# Designing a minibinder against RsfS

This site on ribosomal silencing factor RsfS from Chloroflexota poses a mixed chemical problem: a binder must cover aromatic and aliphatic side chains while accommodating the acidic groups beside them. Here, variants of a 66-residue minibinder approach it with two helices. All structures and outcomes are computed predictions, not measurements.

Target sequence: MDSNALARWIVDLVEEKQATDIVLLDIHDQTTIADYFVIATVDNERQAQAIESDLLEKLKVEQNIRPLGIEGSQERGSGWILLDYGDVIVHLFTEEARQYYKLEELWNKANVVVKVF

Starting binder: MSPGERRRERDRRNRARFTRLAIIKPVFEMLQRDLRASSDGSDRAALQAYIGLADAEITRIEGQIQ

Each trial mutates the binder, building on the best design so far and being compared with it.

## Trial 1

Q: Binder R15 salt-bridges to target D84, touches L68 and hydrogen-bonds to the I33 and G86 backbones. Binder P26 grazes target L106. Would R to Q at position 15 and P to Q at position 26 give a firmer hold?

A: No, the predicted hold is weaker. Q26 meets target L106 and W107, but Q15 retains only L68. Losing arginine's polar contacts may contribute, though neither mutation is isolated.

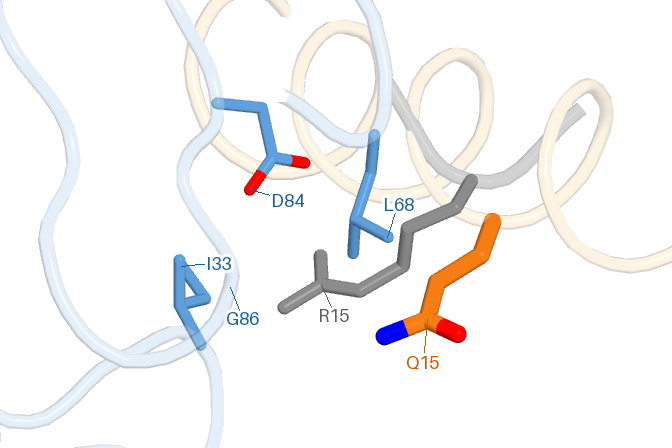
R to Q at position 15, old side chain gray and new orange, with target I33, L68, D84 and G86 in blue. The close-ups each come from a single predicted structure, whose polar contacts are dashed; the discussion ignores those that don't recur across predictions.

## Trial 2

Q: Binder R15 pairs with target D84, and binder Y50 lies against target E96, A97, Y100 and Y101. Do R to V at position 15 and Y to V at position 50 tighten or loosen binding?

A: Predicted binding is far looser, with no reliable placement on the target. Either shortened side chain could be responsible.

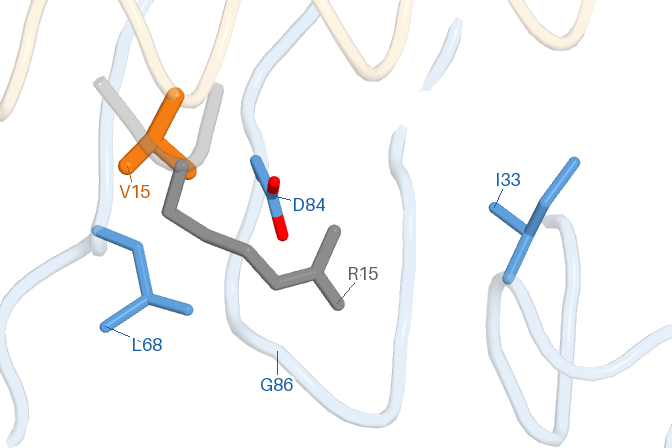
R to V at position 15, with target I33, L68, D84 and G86.

## Trial 3

Q: Binder L31 rests against target Y100 and Y101. Is L to V at position 31 a help, a hindrance or neither?

A: A predicted hindrance. V31 makes no consistent contact, probably because it is too short to reach the tyrosines.

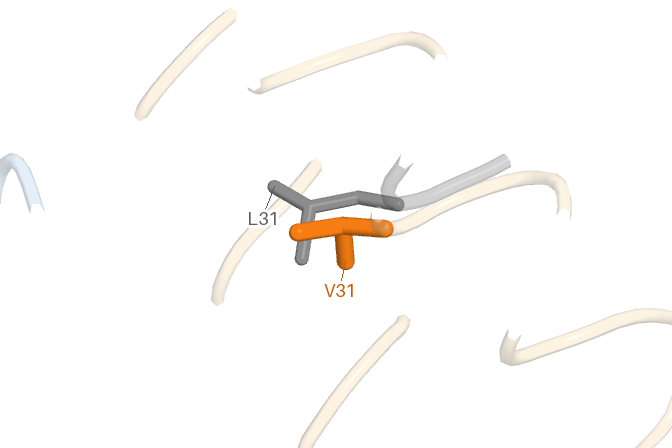
L to V at position 31, with the old binder overlaid on the new pose.

## Trial 4

Q: Binder Y50 covers target E96, A97, Y100 and Y101. Should Y to V at position 50, alone, be avoided?

A: Yes, predicted binding drops sharply, and no dependable pose emerges. Short, branched valine probably cannot cover this stretch of target helix.

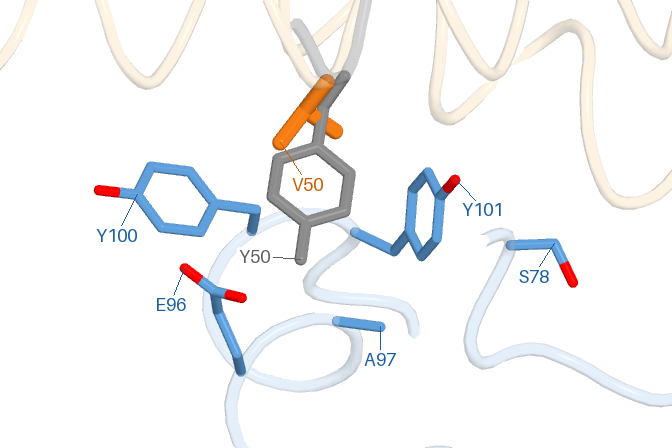
Y to V at position 50, overlaid on the earlier pose beside target Y100 and Y101.

## Trial 5

Q: Binder A16 touches target G69, and binder I61 skims target E71. With A to E at position 16 and I to R at position 61, is binding predicted to drop?

A: Yes, steeply, leaving the pose uncertain. Glutamate may be unwelcome near the target's acids, but the two effects cannot be separated.

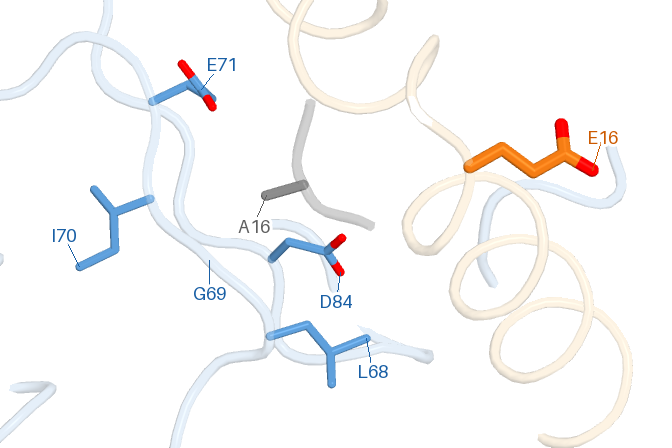
A to E at position 16, overlaid on the earlier pose beside target G69, E71 and D84.

## Trial 6

Q: Binder Y50 adjoins target Y100 and Y101. Is Y to H at position 50 predicted to strengthen binding?

A: No, modelled binding is much weaker, without a trustworthy pose. A ring alone seems insufficient, and histidine may be too polar here.

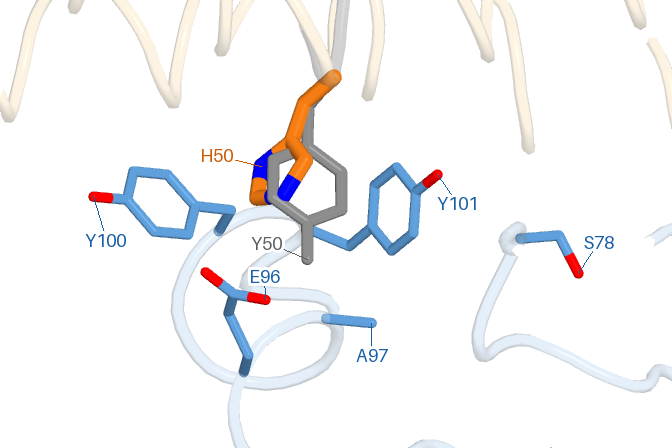
Y to H at position 50, overlaid on the earlier pose beside target Y100 and Y101.

## Trial 7

Q: Binder R13 has no consistent target contact. Would R to L at position 13 give a firmer hold?

A: Yes, the predicted hold is much firmer, and the mutation is carried forward. L13 only brushes target L68, while binder R20 leaves target W80 and gains salt bridges to E71 and D84. The benefit may be indirect, since leucine's own contact explains little.

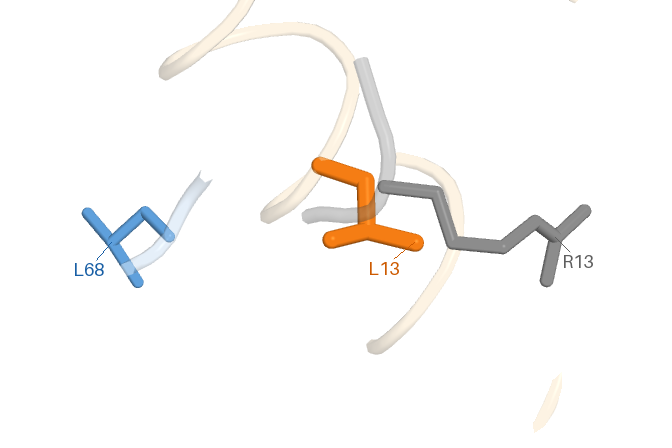
R to L at position 13, with target L68.

## Trial 8

Q: Binder R20 bridges target E71 and D84, while binder Y50 now hydrogen-bonds to target E96 beside the tyrosines. Do R to N at position 20 and Y to I at position 50 tighten or loosen binding?

A: They loosen predicted binding greatly, leaving no convincing pose. Lost charge pairing, poorer packing or both could explain it.

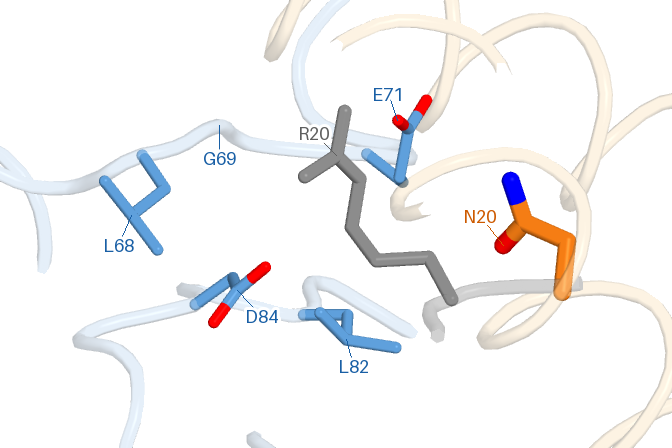
R to N at position 20, overlaid on the earlier pose beside target E71, L82 and D84.

## Trial 9

Q: Binder P26 lightly contacts target L106. Does P to Y at position 26 help, hinder or do neither?

A: It severely hinders predicted binding, and the pose is unresolved. Tyrosine may be too bulky, or proline may shape the helix usefully. The contacts do not settle this.

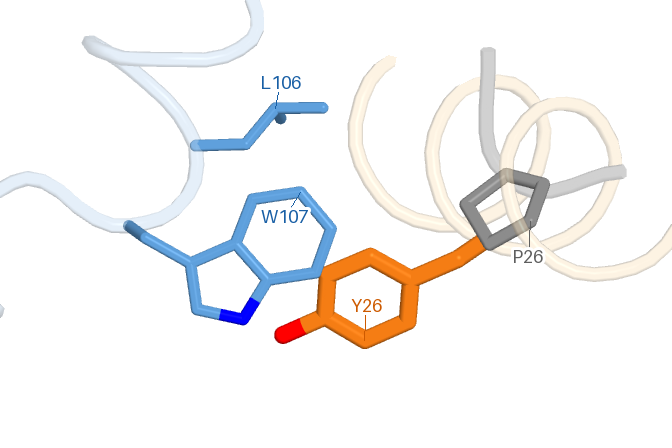
P to Y at position 26, with target L106 and W107.

## Trial 10

Q: Binder I61 now leans on target E71. Should I to T at position 61 be avoided?

A: Yes, computed binding falls sharply, with no reliable pose. Smaller, polar threonine may weaken local packing or the binder's second helix.

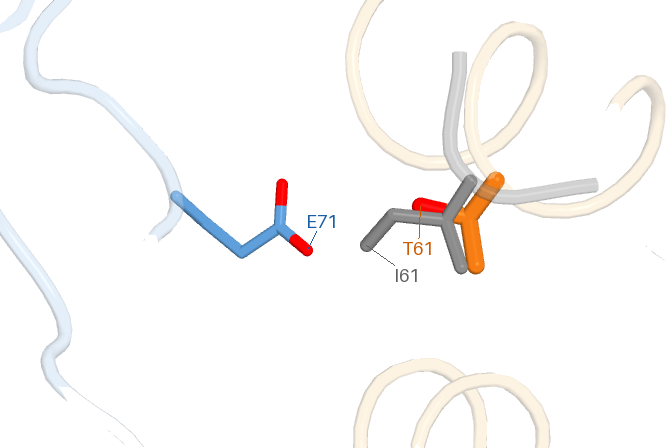
I to T at position 61, overlaid on the earlier pose beside target E71.

## Trial 11

Q: Binder A49 lacks a steady partner, and binder L53 touches target S78. With A to K at position 49 and L to F at position 53, is binding predicted to drop?

A: No, it is predicted to rise, and both mutations are kept. K49 salt-bridges to target E96, while F53 spreads across target loop residues R76, G77 and S78. Charge pairing and broader coverage could each contribute.

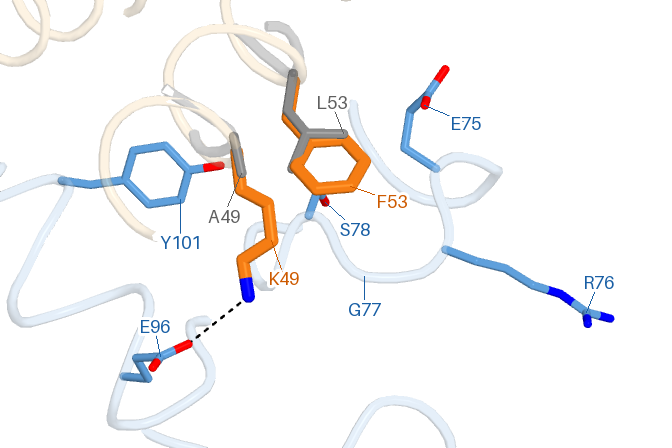
A to K at position 49 and L to F at position 53, with target R76, G77, S78 and E96.

## Trial 12

Q: Binder R20 touches target G69 and L82 while pairing with E71 and D84. Is R to F at position 20 predicted to strengthen binding?

A: No, predicted binding is far weaker. The binder shifts, and F20 finds no stable contact. This acidic patch appears to favor a positive charge over hydrophobic bulk.

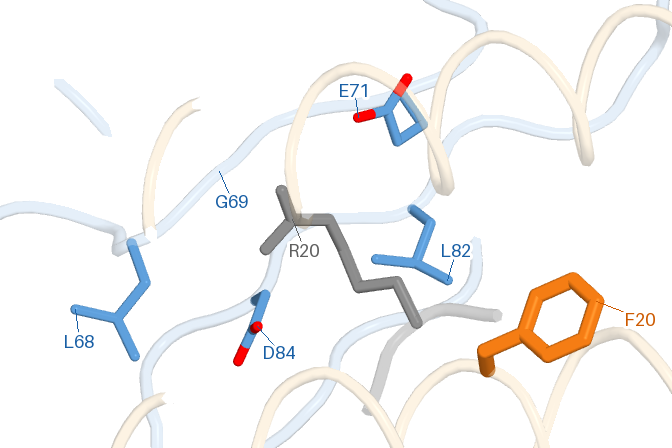
R to F at position 20, with target E71, L82 and D84.

## Trial 13

Q: Binder E57 hydrogen-bonds to the target's G72 backbone and sits near its E71 and E75. Would E to M at position 57 give a firmer hold?

A: Yes, the modelled hold is firmer, and the mutation stays. M57 nestles against target G72, E75 and W80. Relief of charge repulsion and added packing probably outweigh the lost hydrogen bond.

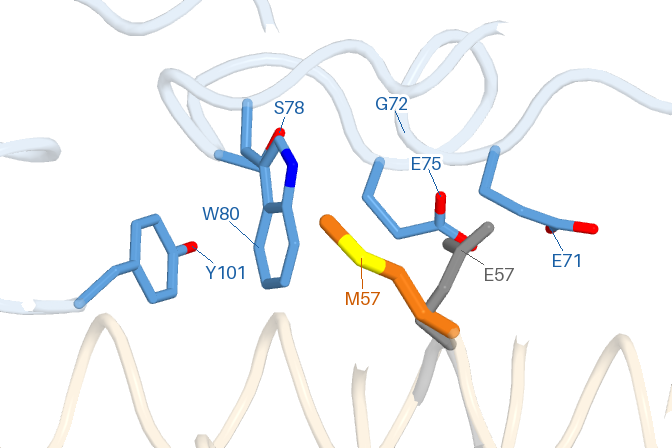
E to M at position 57, with target E71, G72, E75 and W80.

## Trial 14

Q: Binder T19 touches target I33, and binder I24 meets target E71, W80 and L82. Do T to S at position 19 and I to M at position 24 tighten or loosen binding?

A: Neither: predicted binding is similar, and the pair is not kept. Both replacements retain the same partners, suggesting some tolerance of shape.

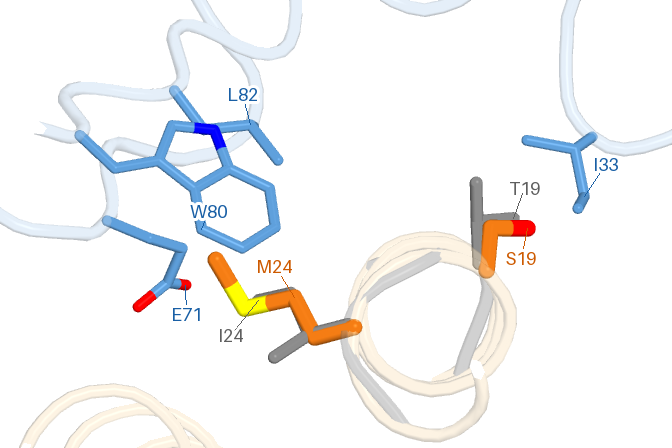
T to S at position 19 and I to M at position 24, with target I33, E71, W80 and L82.

## Trial 15

Q: Binder A16 now contacts target L68. Is A to W at position 16 a help, a hindrance or neither?

A: A hindrance to predicted binding. W16 still contacts only target L68, so its bulk may crowd the site without gaining partners.

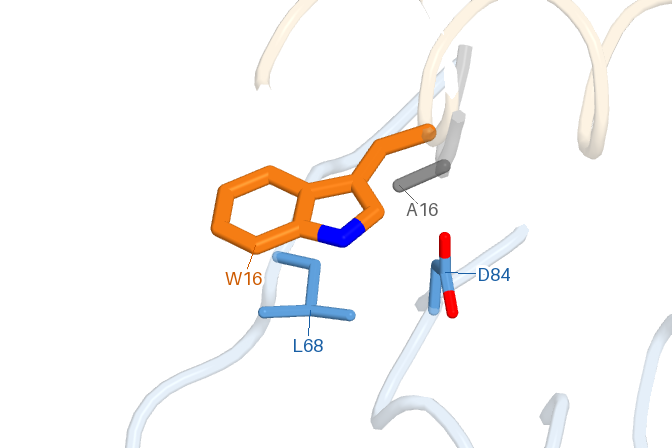
A to W at position 16, with target L68 and D84.

## Trial 16

Q: Binder Y50 engages target E96, A97, Y100 and Y101, and binder I61 touches target E71. Should Y to L at position 50 with I to L at position 61 be avoided?

A: Not necessarily: the pair is predicted to be neutral, though it is not kept. L50 retains target Y100 and Y101, and L61 retains E71, but binder positions 49 and 50 lose target E96. In this background, nonpolar contact with the tyrosines may suffice.

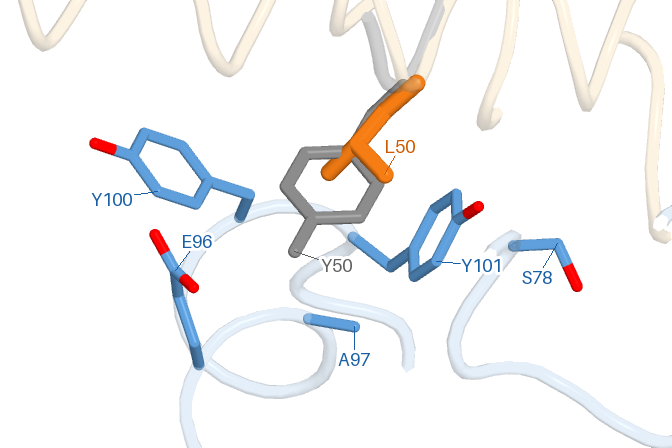
Y to L at position 50, with target E96, A97, Y100 and Y101.

## Trial 17

Q: Binder V27 contacts target W80, Y101 and L106, while binder K49 pairs with target E96. With V to T at position 27 and K to R at position 49, is binding predicted to drop?

A: No, it is predicted to stay about level, and the best design so far stands. T27 loses target L106, and R49 only grazes target E96, suggesting that neither the L106 contact nor the salt bridge is essential.

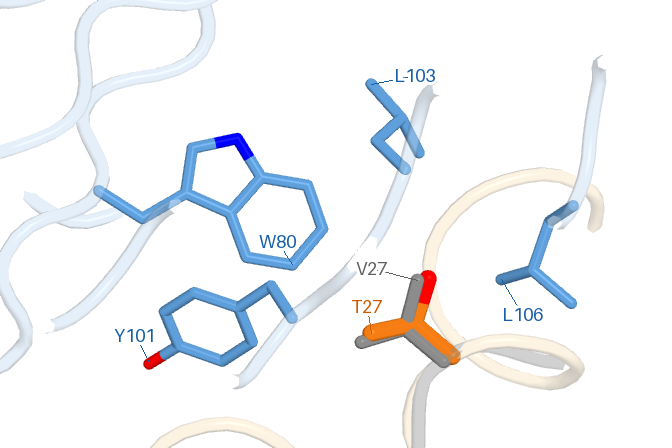
V to T at position 27, with target W80, Y101 and L106.

## What the predictions favor

The overall best design is predicted to bind far better than the start. It carries R to L at position 13, A to K at position 49, L to F at position 53 and E to M at position 57.

Final binder: MSPGERRRERDRLNRARFTRLAIIKPVFEMLQRDLRASSDGSDRAALQKYIGFADAMITRIEGQIQ

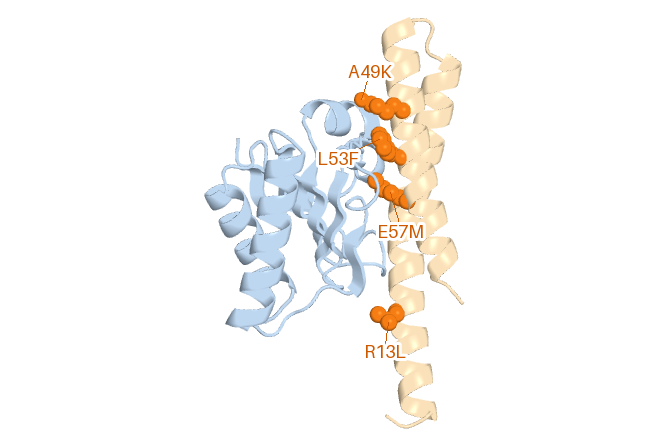
The final complex, target pale blue and binder pale orange, with side chains that differ from the start as orange spheres.

On the binder's first helix, the predictions favor arginine at 20 facing target E71 and D84, with leucine at 13. Nonpolar side chains at 23, 24, 27, 30 and 31 cover the target's hydrophobic surface, including F37, W80, Y100 and Y101.

On the second helix, they favor tyrosine at 50 against the target tyrosines and isoleucine at 61, although leucines are tolerated there together. Uncharged methionine suits 57, while lysine at 49 and phenylalanine at 53 help as a pair.

The predictions argue against glutamate at 57, loss of arginine at 20, large aromatics at 16 or 26, valine at 31 or 50, histidine at 50 and threonine at 61.